Redesigning a nanobody against a bacterial PIN domain nuclease

The target is a bacterial PIN domain nuclease: MLLDSNIFIYAVLPQNDKLRNWLSKQDIAASDITRLEVLGYHQLNESDLELFQRLFAMCRIYPVTLSTIESAIQLRRQKKMTLGDSIIAATALENKESLATRNAKDFAWINGLKVIDPFTHV

The starting binder is a nanobody, numbered sequentially along its chain: QVQLQESGGGLVQAGGSLRLSCAASGSTFKTWLMTWYRQAPGKQREWVATMSSSGSITYASSVEGRFTLSRDNAKNTVYLQMNSLKPEDTAVYYCNLATLVGEYWGQGTQVTVSS

Every structure and outcome here is a computed prediction, and none has been tested experimentally.

Does T31L qualify as an improvement? It doesn't; predicted binding falls sharply. In the starting design, Thr31 in the nanobody's CDR1 loop hydrogen bonds to the backbone of the target's Gln26 and Ile28 while resting against Ile28 and Met58. With leucine there, the model finds no convincing way to dock the binder. Threonine offers a hydroxyl and a methyl in a small space, and a larger, wholly nonpolar side chain probably cannot do both jobs.

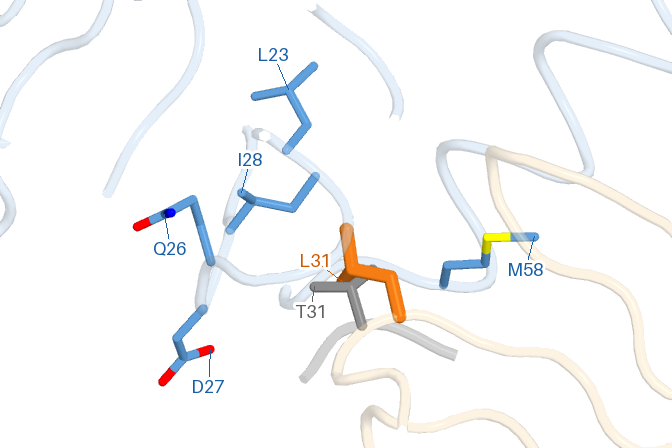
T31L near the target's Gln26, Ile28 and Met58, with the old side chain in gray, the new one in orange and target residues in blue. In every panel, a dashed line is a polar contact in that particular model; the text counts only contacts that most of the models share.

What happens to binding in the L33I mutant? It is predicted to drop steeply. Leu33, also in CDR1, lies against Ala57 and Met58 at the end of a target helix, and the isoleucine version has no reliable bound position. The two side chains are equally large and similarly greasy, but isoleucine branches closer to the backbone, which suggests that shape matters here.

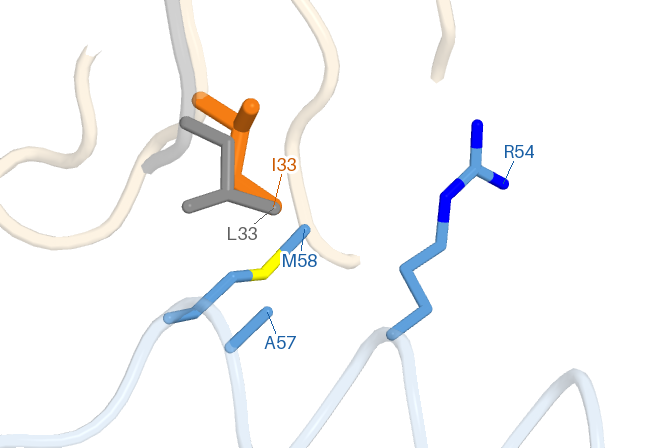
L33I beside the target's Arg54, Ala57 and Met58.

If I introduce L33M and E103I together, does binding go down? Yes, the model expects a large drop, and it can no longer place the binder with confidence. Methionine replaces the branched leucine next to the target's Ala57 and Met58 with a flexible chain. In CDR3, isoleucine removes the charge that lets Glu103 form a salt bridge with the target's Arg54. Either change could be responsible, or both.

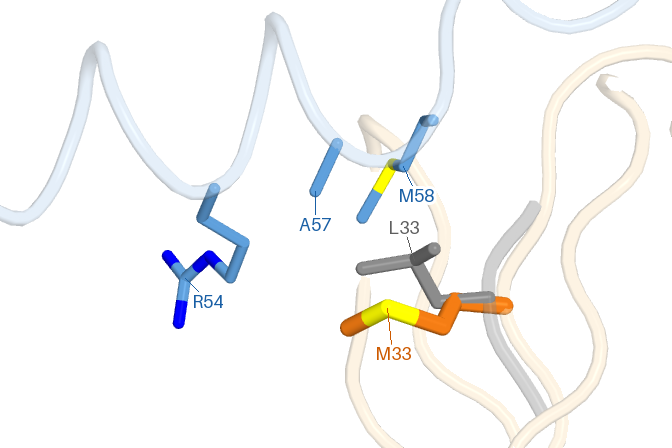
L33M with the target's Arg54, Ala57 and Met58.

What is the verdict on T99K? Strongly detrimental, by prediction. Thr99 in CDR3 only grazes the target's Met58, yet lysine leaves the docking uncertain. So light a contact explains little, though a long, positive side chain may be hard to accommodate near a surface that already carries the target's Arg20 and Arg54.

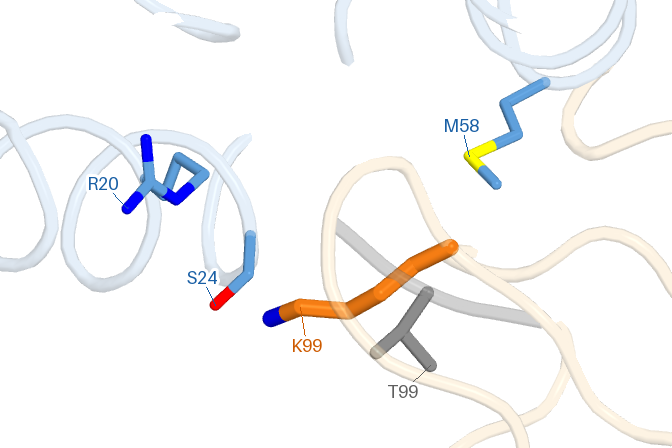
T99K, with the mutant laid onto the earlier design's pose, near the target's Arg20, Ser24 and Met58.

Does E103Y earn a place in the design? It doesn't; predicted binding goes down. The binder's Glu103 pairs with the target's Arg54, and the tyrosine mutant yields no dependable complex. Like the isoleucine tried earlier, tyrosine has no negative charge, so the starting design may rely on an acidic partner for that arginine.

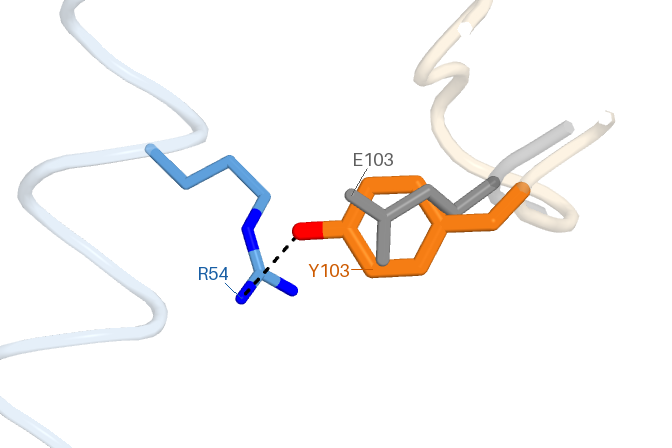
E103Y next to the target's Arg54.

What does M34L do to binding? It likely goes up, and this mutant becomes the best design so far. Neither methionine nor leucine at this CDR1 position keeps steady contact with the target. The difference appears nearby, where the binder's Thr31 gains a backbone-to-backbone hydrogen bond with the target's Ser24. Position 34 usually faces into a nanobody's core, so leucine may help by adjusting how the loop sits.

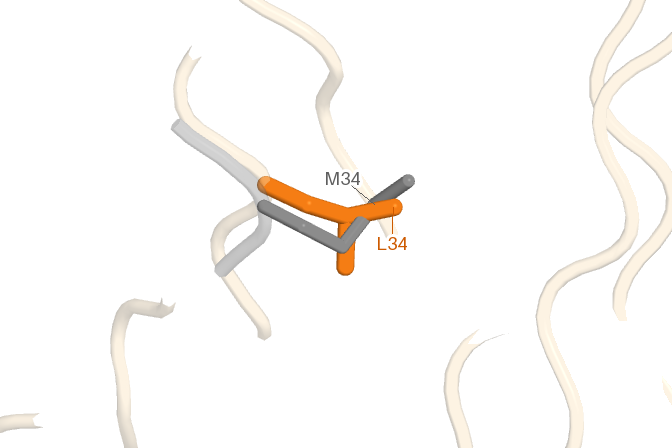
M34L, with no target residue close enough to be drawn.

With Leu34 carried forward, if I add W32T and L33E, does binding go down? Yes, predicted binding drops a long way, and no trustworthy pose remains. The binder's Trp32 only brushes the target's Met58, although its large ring could help shape CDR1. Glutamate at 33 brings a charge to the nonpolar contact that leucine makes with Ala57 and Met58. Both are plausible liabilities, and this mutant cannot separate them.

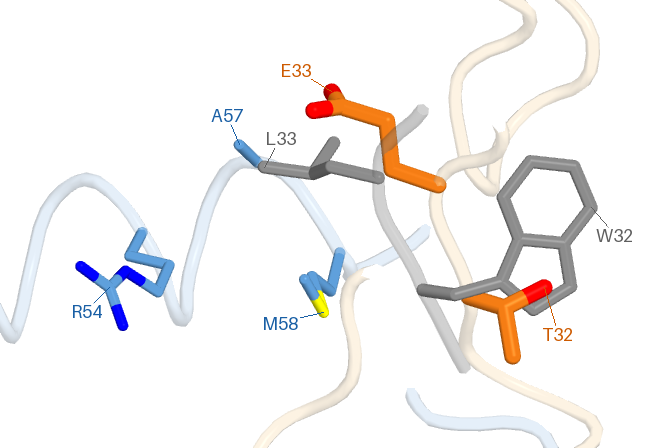
L33E and W32T near the target's Arg54, Ala57 and Met58.

And the verdict on S54P? The prediction is beneficial, so proline joins Leu34 in the best design so far. Ser54 in the binder's CDR2 touches the target's Arg60, while proline spreads the contact across Met58, Cys59 and Arg60, where the target's helix gives way to a strand. Its ring adds nonpolar surface and may also stiffen the loop. The gain comes even though the binder's Glu103 loses its salt bridge to the target's Arg54, so that particular pair is not indispensable.

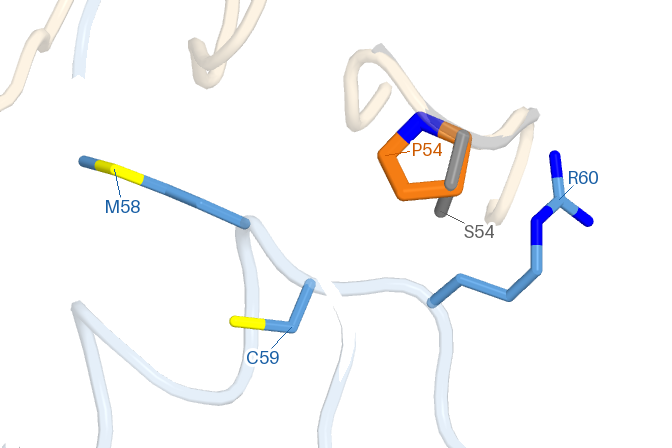
S54P against the target's Met58, Cys59 and Arg60.

Does K30R count as an improvement? It doesn't; predicted binding is about flat, and lysine stays. Lys30 in CDR1 makes a backbone-to-backbone hydrogen bond with the target's Ser24 and lies along Lys25, Gln26 and Asp27. Arginine keeps the hydrogen bond and the contacts with Lys25 and Gln26, and forms a salt bridge with Asp27. Charge pairs on a protein's surface compete with water, which may be why this one adds no clear benefit.

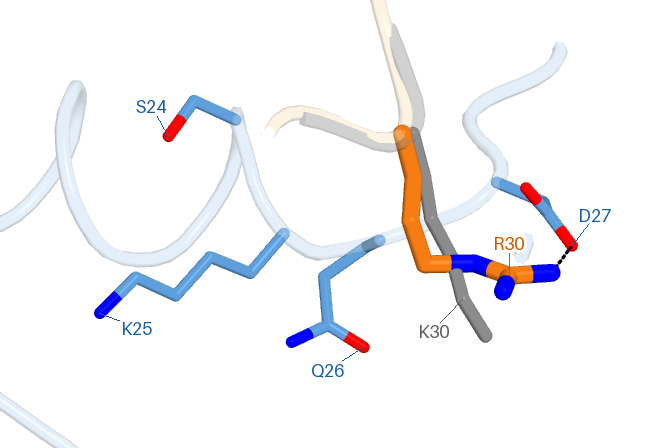
K30R alongside the target's Ser24, Lys25, Gln26 and Asp27.

What happens to binding with F29L? It likely stays put, and the change is not kept. Phe29 in CDR1 leans on the target's Ser24, which the smaller leucine only just reaches. Elsewhere, the binder's Lys30 gains a salt bridge with the target's Asp27, and its Val101 loses contact with the target's Arg20. These shifts may cancel, and the aromatic ring does not appear essential.

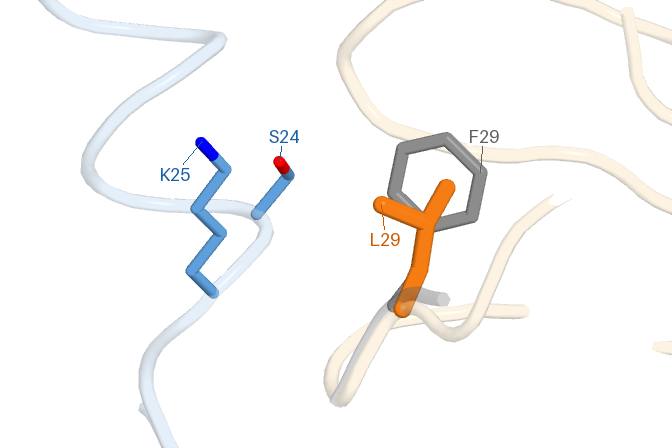
F29L near the target's Ser24 and Lys25.

If I introduce S53I, does binding go down? Yes, it is expected to fall heavily. Ser53 in CDR2 hydrogen bonds to the backbone of the target's Met58, and with isoleucine the model cannot settle on a binding mode. Isoleucine has no hydroxyl to offer and needs more room, so it probably disrupts a close polar contact.

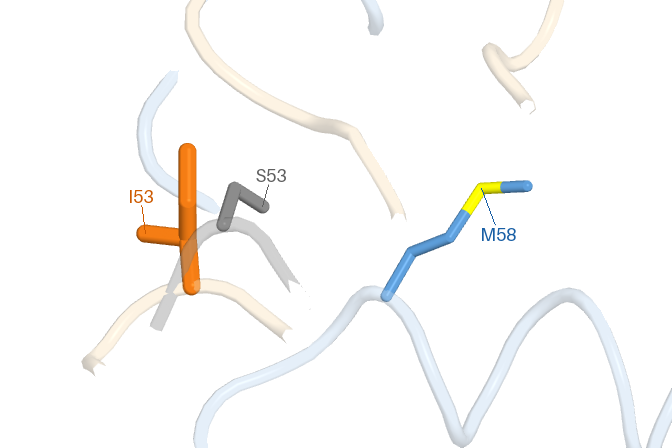
S53I beside the target's Met58.

What is the verdict on K30H with A98S? Detrimental in the model, even though the contacts look reasonable. His30 keeps lysine's backbone bond to the target's Ser24, still touches Lys25 and Gln26, and hydrogen bonds to Asp27. In CDR3, Ala98 is only just in reach of the target's Arg54 and Met58, whereas Ser98 hydrogen bonds to Arg54. The contacts don't explain the decline, and neither change can be blamed individually.

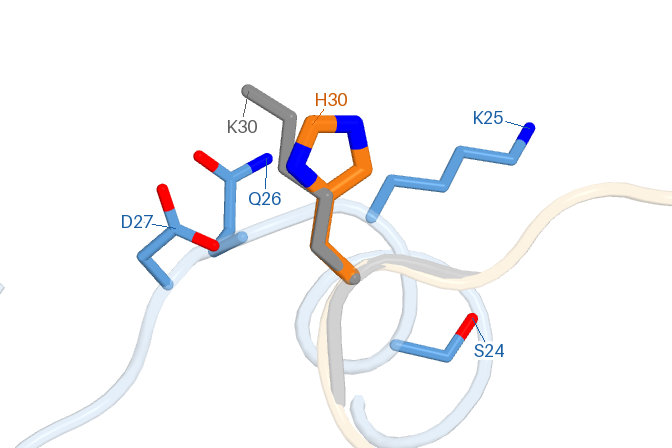
K30H alongside the target's Ser24, Lys25, Gln26 and Asp27.

Does S53F make the cut? It doesn't; predicted binding is far weaker. The hydrogen bond from the binder's Ser53 to the backbone of the target's Met58 gives way to a complex the model cannot pin down. A flat aromatic ring is no better a substitute than branched isoleucine, plausibly because both add bulk and lack the hydroxyl.

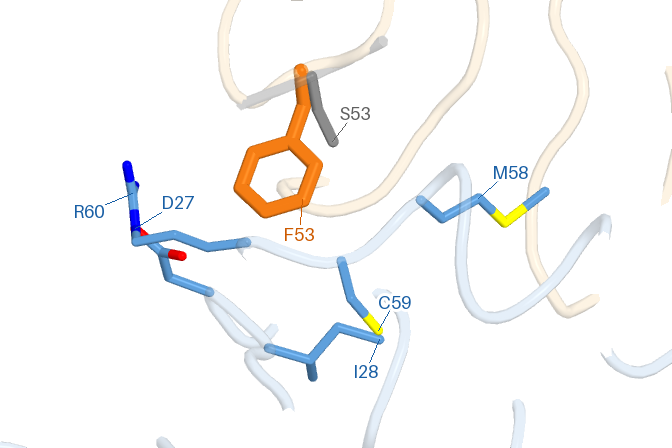
S53F among the target's Asp27, Ile28, Met58, Cys59 and Arg60.

How does binding respond to T31F? It likely goes down a great deal. In the best design so far, the binder's Thr31 hydrogen bonds to the backbone of the target's Gln26 and nestles against Ile28 and Met58. Phenylalanine, like leucine before it, leaves no credible docked arrangement. Despite its hydrophobic neighbors, this spot seems to need something small that can also hydrogen bond.

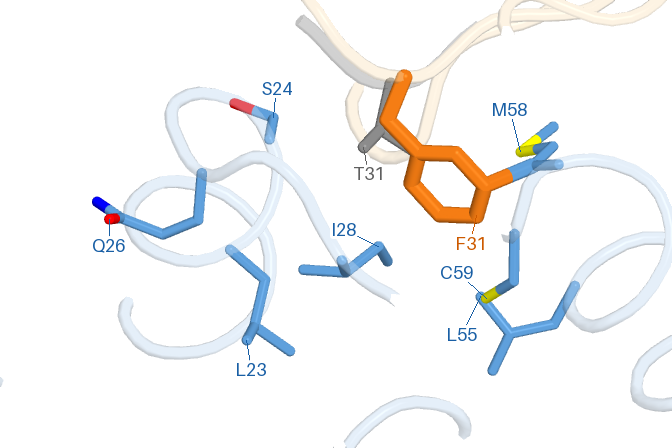
T31F among the target's Leu23, Ser24, Gln26, Ile28 and Met58.

If I make the V101F change, does binding go down? Yes, the predicted loss is large. Val101 in CDR3 sits against Arg20 and Asn21 on a target helix. Phenylalanine keeps only the Asn21 contact, and the neighboring binder residue, Leu100, loses touch with the target's Leu55. The bigger ring probably nudges CDR3 out of its fit, so a larger side chain ends up making less contact.

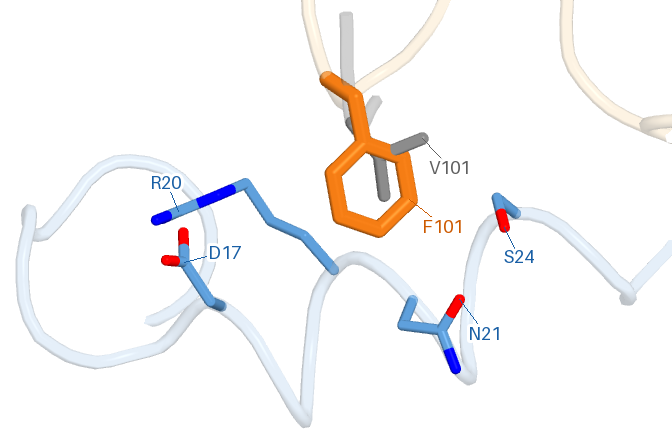
V101F near the target's Arg20, Asn21 and Ser24.

And the verdict on S53L? Severely detrimental, according to the model. Leucine cannot reproduce serine's hydrogen bond to the backbone of the target's Met58, and again the binder has no well-defined position. Isoleucine, phenylalanine and leucine differ in shape but fare alike, which points to a need for small size, a hydroxyl or both.

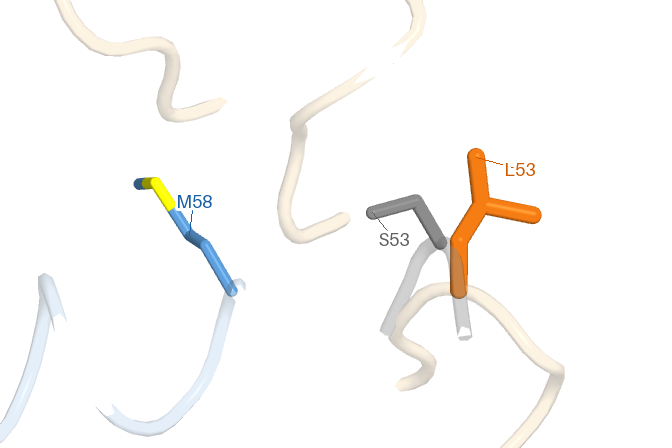
S53L beside the target's Met58.

Does L100Y qualify as a gain? It doesn't; computed binding declines steeply. Leu100 in CDR3 fits between the target's helices, touching Arg20, Leu23, Ser24, Leu55 and Met58. Tyrosine keeps these contacts except for Ser24 and adds a hydrogen bond to the backbone of Leu55. The binder's Thr31 also regains its bond to the target's Ile28 backbone and Glu103 its salt bridge to Arg54, while Val101 loses contact with Arg20. The contacts alone don't account for so large a drop, but a bulky ring with a polar tip may suit this largely hydrophobic hollow poorly.

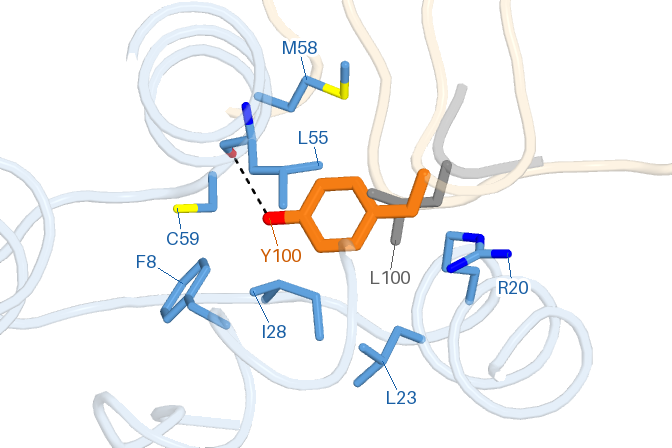
L100Y among the target's Arg20, Leu23, Ile28, Leu55 and Met58.

What happens to binding when S56R and A98D are made together? It likely goes up, and both changes are kept. Ser56 in CDR2 has no steady contact with the target, but arginine reaches the backbone of Phe56, Ala57 and Cys59 and hydrogen bonds there. The end of a helix exposes carbonyl oxygens, which are natural partners for arginine.

In CDR3, Asp98 replaces alanine's faint contact with firmer packing against the target's Arg54 and Met58, plus a salt bridge to Arg54. That arginine thus has an acidic partner again, having lost Glu103 when Pro54 entered the binder. Both changes make chemical sense, but neither was tried alone, so the credit belongs to the pair.

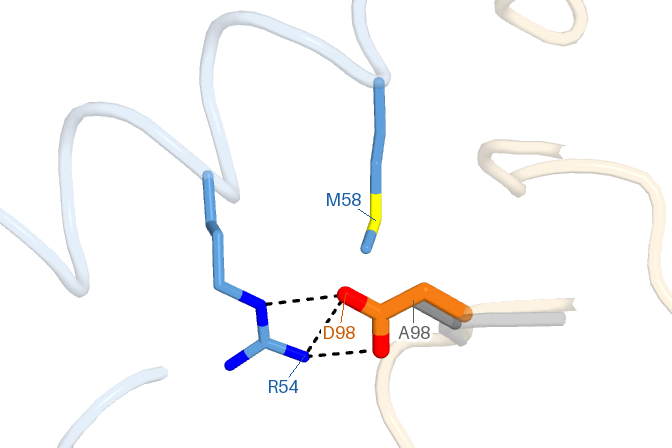
A98D next to the target's Arg54 and Met58.

This last mutant is the best design overall. It carries M34L, S54P, S56R and A98D, has a confidently modelled interface, and is predicted to bind far better than the starting nanobody.

Its sequence is: QVQLQESGGGLVQAGGSLRLSCAASGSTFKTWLLTWYRQAPGKQREWVATMSSPGRITYASSVEGRFTLSRDNAKNTVYLQMNSLKPEDTAVYYCNLDTLVGEYWGQGTQVTVSS

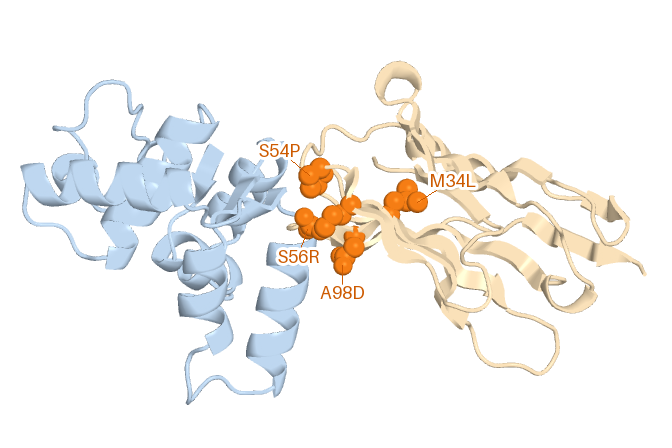
The whole final complex, with the target in pale blue, the binder in pale orange and the side chains that differ from the start as orange spheres.

The predictions favor a binder that surrounds the target's Met58 with closely fitting side chains and hydrogen bonds to the exposed backbone nearby. The nonpolar part of that fit comes from the binder's Leu33 against Ala57 and Met58, Leu100 between the helices, a compact Val101 beside Arg20 and Asn21, and Pro54 along Met58 to Arg60. The polar part calls for small hydroxyl side chains, with Thr31 at the target's Gln26 backbone and Ser53 at its Met58 backbone.

Around that center, the model favors Arg56 reaching the helix end together with Asp98 facing the target's Arg54, and leucine at binder position 34, which seems to act indirectly. There is some freedom at binder position 29, which accepts phenylalanine or leucine, and at 30, which accepts lysine or arginine while its backbone bonds to the target's Ser24.

The predictions argue against larger hydrophobic side chains at binder positions 31 and 53, aromatic rings at 100 and 101, lysine at 99 and even a swap as mild as isoleucine at 33. They also discourage removing the acid at 103, at least as tested in the starting design. On this target, an extra hydrogen bond or salt bridge does not guarantee better predicted binding, and preserving the close fit appears to matter more.